# Mutations in a minibinder against an amino acid-binding protein

The target was an amino acid-binding protein.

Target sequence: MGLNVTLLPGRLMICRLGPEAAVPAWSHRGAVQSITRTSDELSIVCAETEVPDDTKAERGWRSFKVEGPLDLSLTGILASLAGPLADARVNIFAISTYDTDYLLVKEDMVVKAAEVLIRSGHRVSGR

Starting binder sequence: SLTEEYILWVIISFLNVEAEVESMSKKDARKKARKHFDEVMKKYPDNPRVRKVARKLYKKLIKKINQ

Here is the predicted structure of the unmutated complex.
């Protein structure tokens, strides 16, 4: 199955805060704003910005968006993207939403990721 | 920078074309490659860095097609 995948503009960071932390104001920026709280952590994806010294942040990420919305009954959508990338040893961070999936890759791996996805039968475009 | 985003888009667009033309005759592949190149050049008339990258990618693609 060939999917349409779009490279979103802007660099993102992936941050970890304690499970009881308040959601910070700086997390509300970027093409992707993901806030996941579990009993173990508050995990945030947002536009790169300055953060307090005690915030763990992994910078230099870019996001692909699977164009959708995808039918929830479809199977193998994420696997069809993540599998080829894993085979090519491209590290990913995945975010699933009601409508679709987002795949984050390190900025220096964007071209390689696009090539892998295209060779797997997908179409990749920019904004 | 904005120019760096445009360059990234141009690179990806040529990767798409490269994959599409692998199943075509050399004649059809060259025609598709030229059409895409002309579209990129038209889109960025005032950006010399983007245009330089597009020329390099087009020459590389044509060389691969002609192999």
């Amino acid at each position: 199955m060939g999917l349409n995948v779009t490279l979103l503009p802007g660099r993102l960071m992936i941050c970890r805060l304690g499970p009881e932390a308040a959601v910070p104001a700086w997390s509300h920026r970027g093409a992707v704003q993901s806030i996941t709280r579990t009993s173990d952590e508050l995990s945030i994806v947002c536009a790169e910005t300055e953060v307090p010294d005690d915030t763990k942040a992994e910078r230099g990420w870019r996001s692909f968006k699977v164009e959708g919305p995808l039918d929830l009954s479809l199977t193998g959508i994420l696997a069809s993207l993540a599998g080829p990338l894993a085979d090519a040893r491209v590290n990913i961070f995945a975010i699933s939403t009601y409508d679709t999936d987002y795949l984050l890759v390190k900025e220096d791996m964007v071209v390689k990721a696009a090539e892998v996805l295209i060779r797997s039968g997908h179409r990749v475009s920019g904004r | 920078s904005l120019t760096e985003e445009y360059i990234l888009w141009v690179i990806i667009s040529f990767l798409n074309v490269e994959a599409e033309v692998e199943s075509m005759s050399k004649k059809d592949a060259r025609k598709k490659a030229r059409k895409h190149f002309d579209e990129v050049m038209k889109k960025y008339p005032d950006n010399p860095r983007v245009r330089k990258v597009a020329r390099k990618l087009y020459k590389k693609l044509i060389k691969k097609i002609n192999q």

All structures and outcomes described here were computed from predicted models of the binding interface, and none was measured.

## The start of helix 1 and an outlying position

The first variant carried E5T, at a helix 1 glutamate that formed a salt bridge with target R62. It ranked lower than the starting design, which remained the baseline. T5 made no stable contact, and although binder W9 now packed against target R127, this apparently did not make up for the lost charge pair.

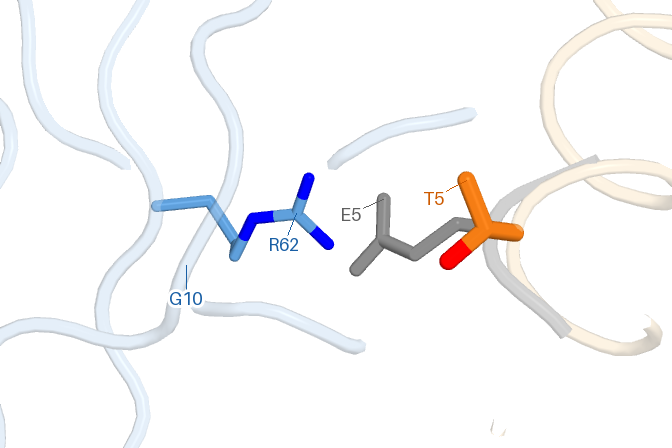
E5T is shown with the old side chain in gray, the new one in orange, and target G10 and R62 in blue. Only one of the repeated predictions is pictured each time, with dashes for its possible hydrogen bonds; the text follows the consensus of the predictions, so the two can differ.

N66D altered a helix 3 residue that had no persistent contact with the target. Predicted binding was essentially unchanged, and the mutation was not kept. D66 also stayed off the interface, which probably explains why the added charge mattered little.

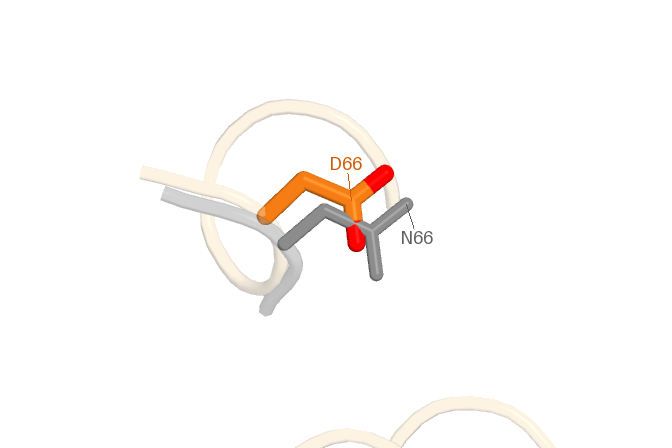
N66D is shown with no target residue near enough to draw.

W9Y replaced a tryptophan that lay against target G126. Predicted affinity increased, and this variant became the baseline. Y9 packed against target L7 and R127 as well as G126, while binder I12 gained contact with target L7 and binder L8 lost contact with target V110. The smaller ring may have settled more easily onto the target's strands.

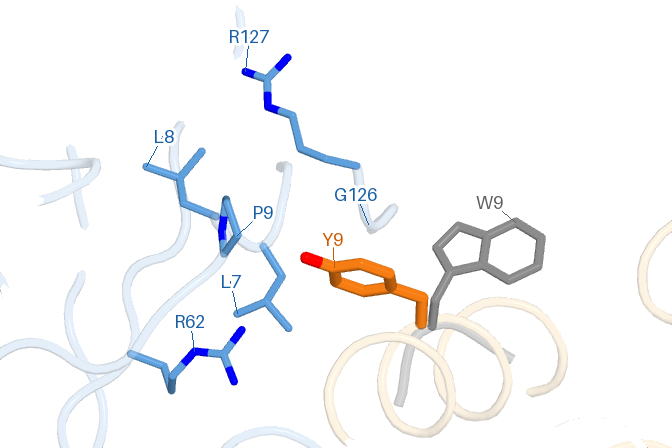
W9Y is shown among target L7, L8, P9, R62, G126 and R127.

## The hydrophobic center and its charged flanks

I12W, E20Q and K64Q were introduced together. Binder I12 had packed against target L7, A114 and V124, E20 had paired with target R123, and K64 had sat near the like-charged target R119. The variant ranked far lower and was discarded. No reliable binding pose emerged, so its contacts could not be assigned. Tryptophan may have been too bulky for the hydrophobic site, although removing the E20 charge could also have contributed.

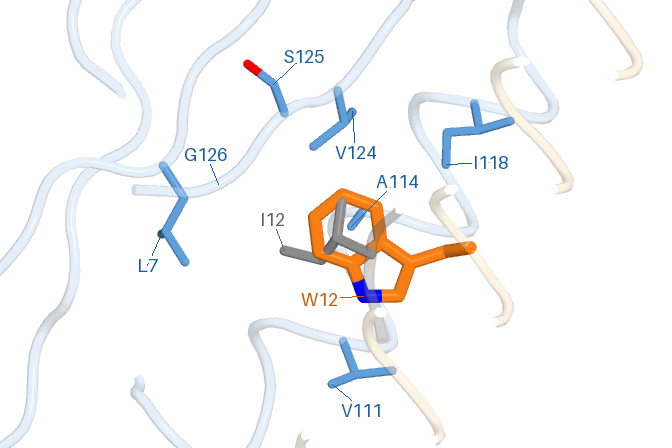
I12W is shown with target L7, V111, A114, I118 and V124 to G126.

E5L, E20D and E22Y changed glutamates that formed salt bridges with target R62, R123 and R119, respectively. In this baseline, E5 also hydrogen-bonded to the backbone of target G10. Predicted binding was reduced, and the baseline stood. D20 preserved its salt bridge, but L5 packed against target P9 instead, and Y22 had no stable partner. Binder L8 gained contact with target R62 and Y9 a hydrogen bond to the target L7 backbone, while N16 stopped packing against target I118. The lost charge pairs at positions 5 and 22 were a plausible cause.

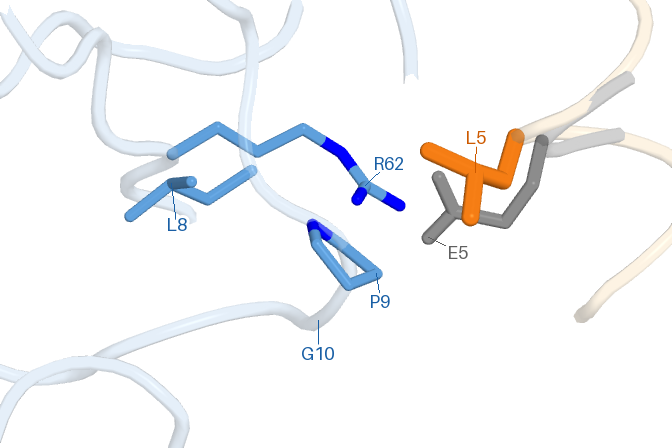
E5L is shown beside target L8, P9, G10 and R62.

## The far end of helix 1 and neighboring helix 2

A19G removed a methyl group that only grazed target I118. Predicted affinity decreased, so alanine was retained. G19 had no lasting contact. Farther along the helix, E5 lost its hydrogen bond to target G10 and I12 its contact with target L7, though binder L8 regained target V110. Glycine may have loosened the helix as well as removing a little nonpolar surface.

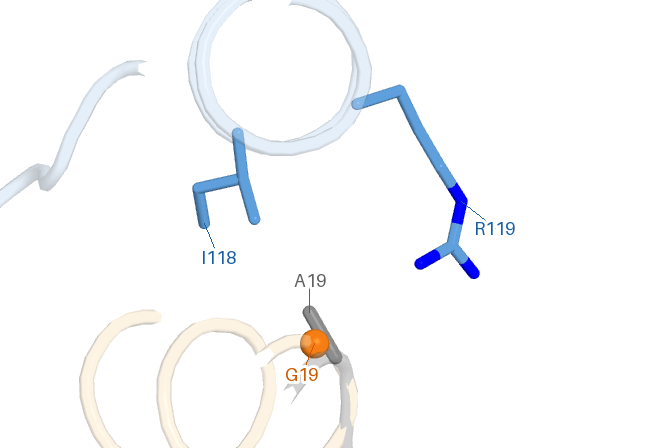
A19G is shown opposite target I118 and R119.

In helix 2, D28E lengthened an acidic side chain that lay off the interface. The variant ranked about level with the baseline and was not adopted. E28 did not engage the target either, consistent with a conservative change at a remote site.

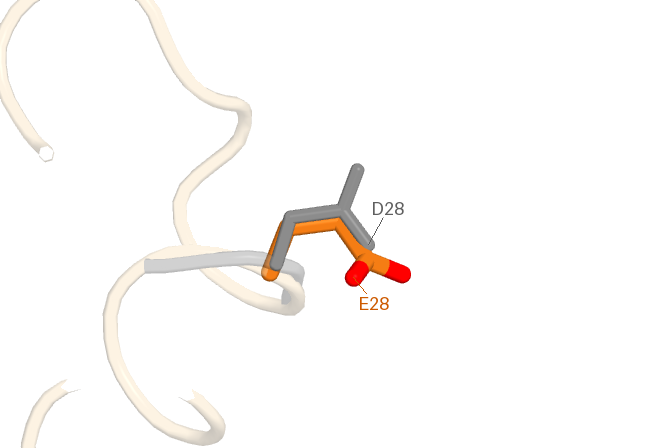
D28E is shown without target residues, as none lay close enough.

A19W placed a large aromatic ring where alanine had brushed target I118. Predicted binding stayed about the same, leaving the baseline in place. W19 did pack against target I118 and R119, so the contacts alone did not explain the lack of benefit.

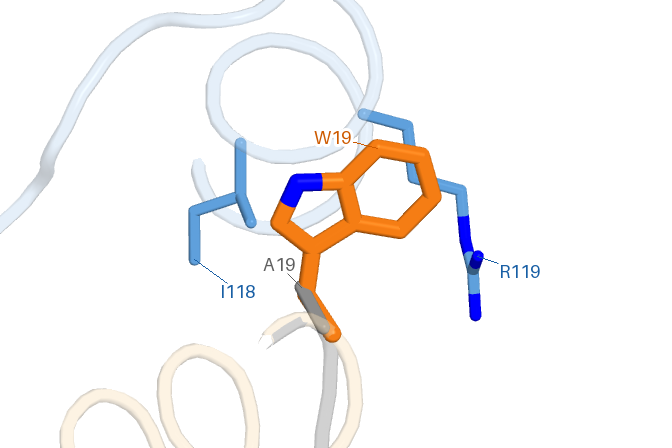
A19W is shown with target I118 and R119.

E18K reversed the charge of a glutamate that had paired with target R119 in the starting design but had no stable partner in the baseline. There was no appreciable change in predicted affinity, and E18 was kept. K18 made only glancing contact with target E115, suggesting that little was lost or gained.

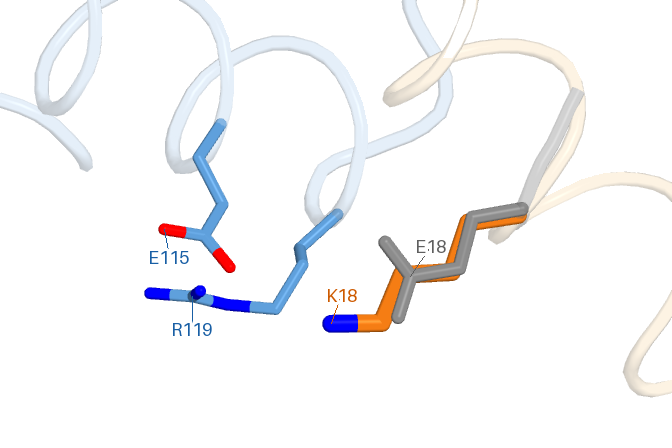
E18K is shown near target E115 and R119.

## The binding face of helix 1

The next variant combined E4D, L15Y and K64D. Binder E4 had made no consistent contact, L15 had rested against target E115, and K64 had been close to target R119. It ranked lower and was set aside. Y15 reached target V111 as well as E115, while D4 and D64 had no stable partners. Binder L8 gained target V110, but the E5 bond to target G10 and the I12 contact with target L7 disappeared. The larger residue at position 15 may have shifted the helix, although its effect was not isolated.

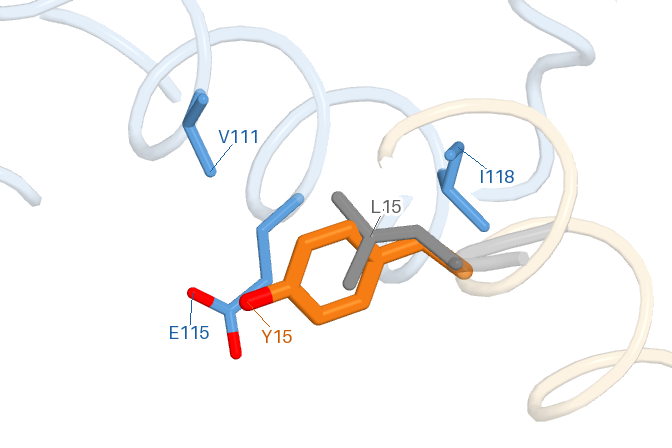
L15Y is shown against target V111, E115 and I118.

E5D, I12Q and E18R were then made together. E5 had engaged target G10 and R62, I12 had packed against target L7, A114 and V124, and E18 had been unpaired. Predicted binding was greatly reduced, and none of the mutations was retained. The binder adopted a different pose, with D5 against target G126, Q12 only skimming target I118, and R18 near the like charge of target R119. A polar amide at the hydrophobic center was a likely contributor, but the shorter acid and the added positive charge could also have mattered.

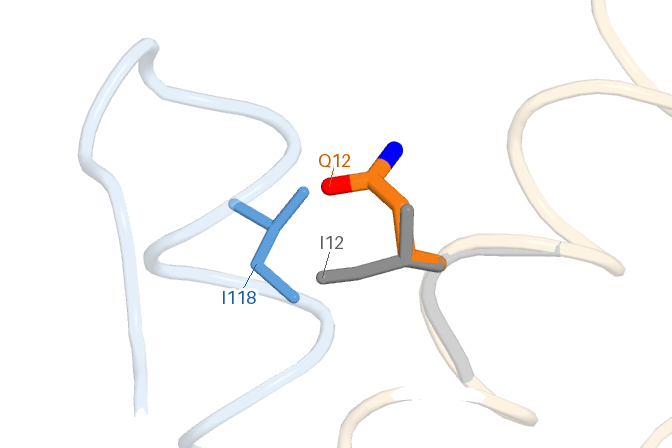
I12Q is shown near target I118, with the old binder superposed on the new pose.

Another variant carried L8Q, I11L and E18Q. Binder L8 had lightly touched target R62 and V111, I11 had packed against target V111, and E18 had lacked a partner. Predicted affinity decreased, and the baseline was kept. Q8 hydrogen-bonded to target R62 and lay against V110, but L11 scarcely reached target V111, I12 lost target L7, and Q18 remained unengaged. The new hydrogen bond seemingly did not offset the looser hydrophobic packing.

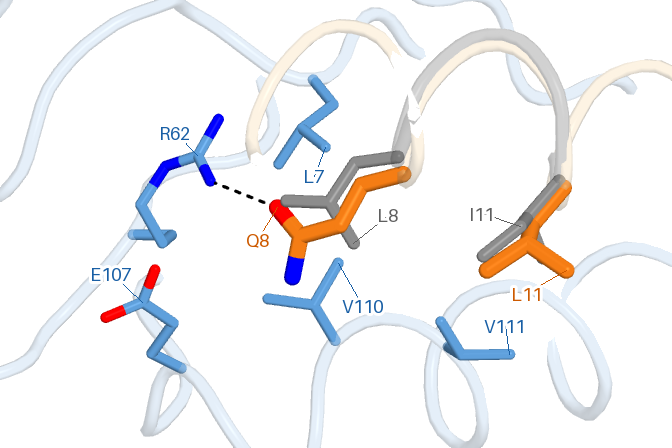
L8Q and I11L are shown with target L7, R62, E107, V110 and V111.

E5R, on its own, reversed the charge of the residue that bonded to the target G10 backbone and paired with target R62. This variant ranked far below the baseline and was dropped. The binder could not be placed on the target with confidence. Repulsion from R62 was a likely reason, since the penalty was greater than for neutral threonine.

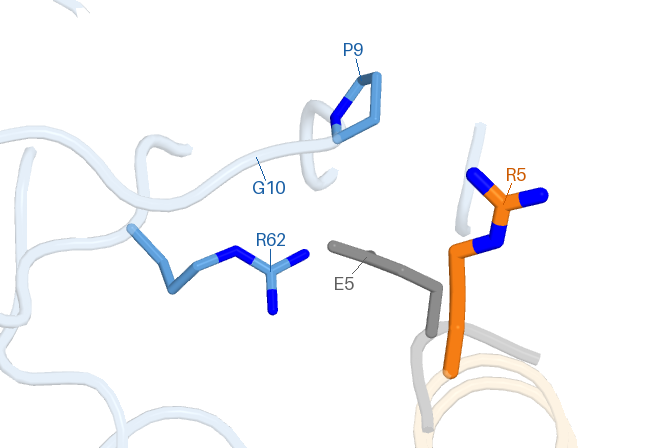
E5R is shown beside target P9, G10 and R62.

A19V introduced a small branched side chain where alanine had made marginal contact with target I118. Predicted binding improved, and A19V joined W9Y in the baseline. V19 packed against target I118 and R119. Binder E18 regained its salt bridge with R119, while E20 lost its own with target R123. Valine may have filled a space that glycine and alanine left open, without the cost of accommodating tryptophan.

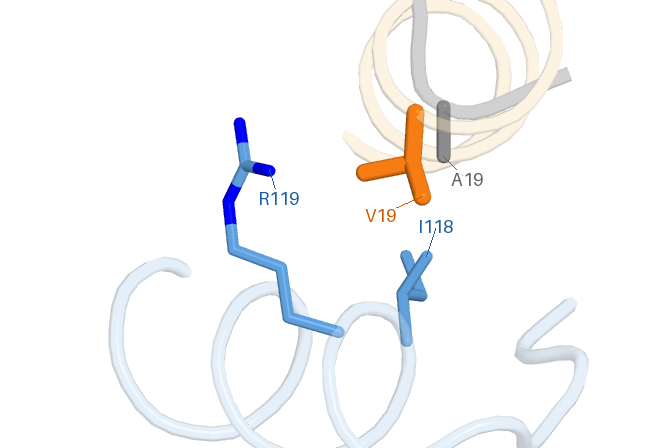
A19V is shown facing target I118 and R119.

L8W, L15Y and K43D came next. Binder L8 and L15 had packed against target L7 and E115, respectively, and K43 in helix 2 had grazed target R127. Predicted affinity decreased sharply, so the baseline stood. W8 spread across target R62, E107, V110 and V111, Y15 met target V111 and E115, and D43 had no stable contact. As in the earlier variant containing L15Y, E5 lost its bond to target G10 and I12 its contact with target L7. The large rings may have propped the helix away from the target's strands, though a role for K43D could not be excluded.

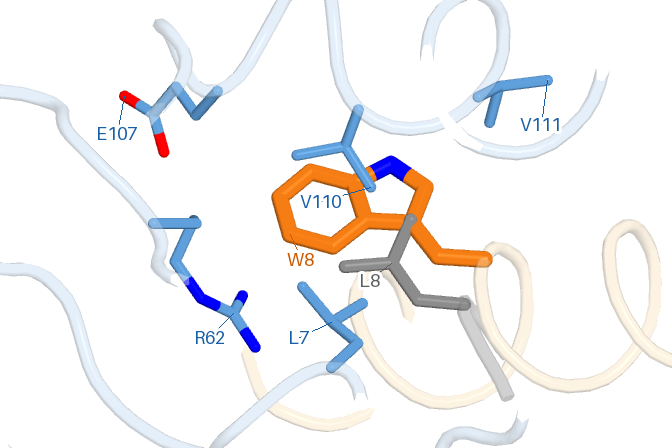
L8W is shown among target L7, R62, E107, V110 and V111.

## The strand-facing edge and the supporting helices

Y9L, N16Q and V53A were tested together. Y9 had lain against target L7, G126 and R127. N16 had packed against target I118 and R123 and hydrogen-bonded to the V124 backbone, while V53 in helix 3 had been off the interface. The variant ranked higher and became the baseline. L9 retained only target G126, Q16 preserved the asparagine's contacts, and A53 remained uninvolved. Binder E20 recovered its salt bridge with target R123, although E5 lost target G10 and I12 lost target L7. The longer amide may have allowed a better seating near R123, but the gain could not be assigned to any one mutation.

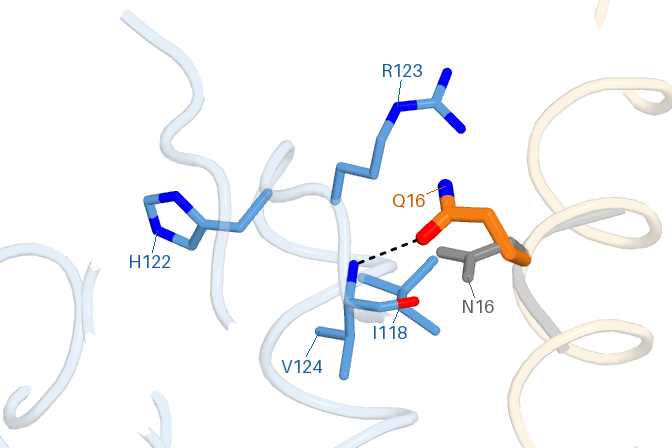
N16Q is shown with target I118, H122, R123 and V124.

L9Q, I11M and E20S altered residues that had, respectively, packed against target G126, packed against target V111 and paired with target R123. Predicted binding was reduced, and the mutations were not carried forward. Q9 and M11 kept the same partners, whereas S20 had none. The lost salt bridge was the most visible explanation, although poorer packing at positions 9 and 11 was also possible.

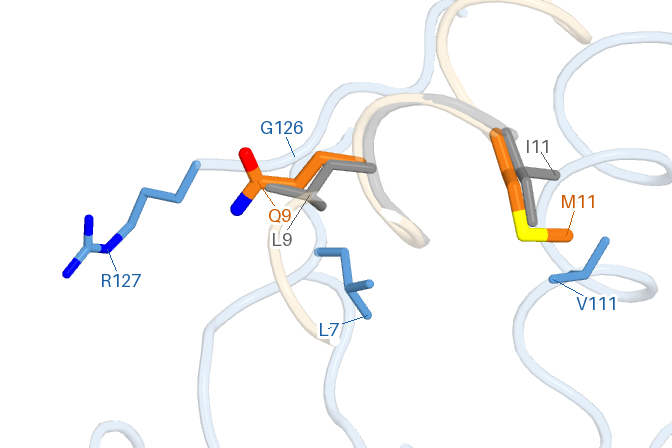
L9Q and I11M are shown with target L7, V111, G126 and R127.

A29G changed a helix 2 alanine that did not engage the target. The ranking hardly moved, and alanine stayed. G29 likewise made no contact, suggesting that glycine was more easily tolerated here than in the binding helix.

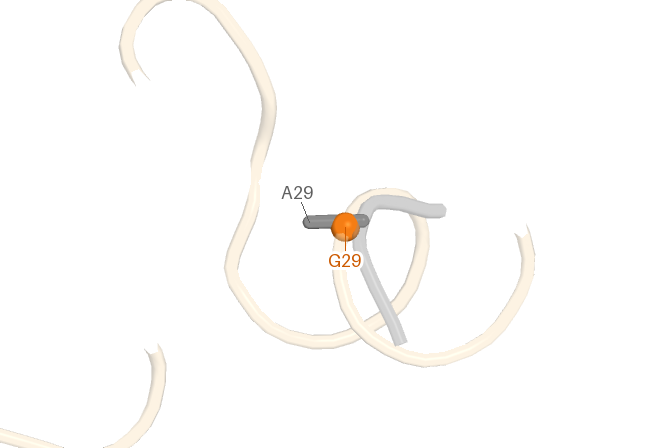
A29G is shown with no target residue within drawing range.

## The interface as a whole

The best design was the baseline established by Y9L, N16Q and V53A. It differed from the start by W9L, N16Q, A19V and V53A, ranked far higher, and had a confidently predicted interface.

Final binder sequence: SLTEEYILLVIISFLQVEVEVESMSKKDARKKARKHFDEVMKKYPDNPRVRKAARKLYKKLIKKINQ

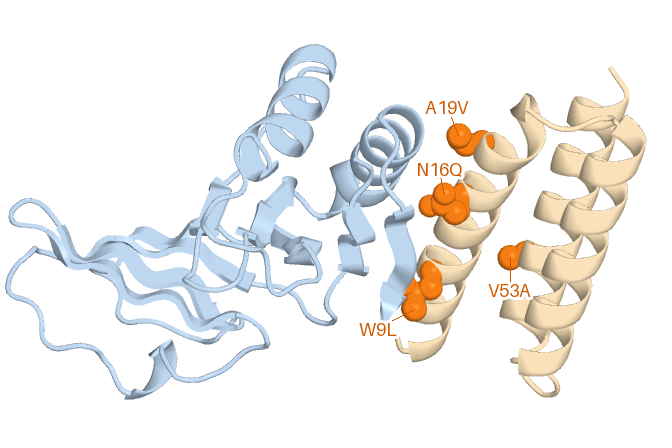
The final complex is shown with the target in pale blue, the binder in pale orange, and side chains that differ from the start as orange spheres.

The predictions favored a binding helix with a center of medium-sized hydrophobic residues. Binder I12 lay against target A114 and V124, surrounded by binder L8, I11 and L15 against target L7, V110, V111 and E115. Valine was the best residue tried at position 19, opposite target I118 and R119. At position 9, over target G126, tyrosine was preferred to tryptophan, and leucine served in the best combination. An amide at position 16, either asparagine or glutamine, supplied a hydrogen bond to the target V124 backbone.

Around this center, the predictions favored acidic residues facing the target's arginines. The evidence was clearest for binder E5 with target R62. Support for E20 with target R123 and E22 with target R119 came only from combined mutations, and E18 tolerated charge reversal while it was unpaired. Single mutations away from the interface, at positions 28, 29 and 66, made little difference.

The changes to avoid, by these predictions, were removal or reversal of the charge at position 5 and glycine at position 19. Bulky or polar residues at position 12 and large aromatics at positions 8 and 15 also appeared unfavorable, even where the rings added contacts, although each was tested only alongside other mutations.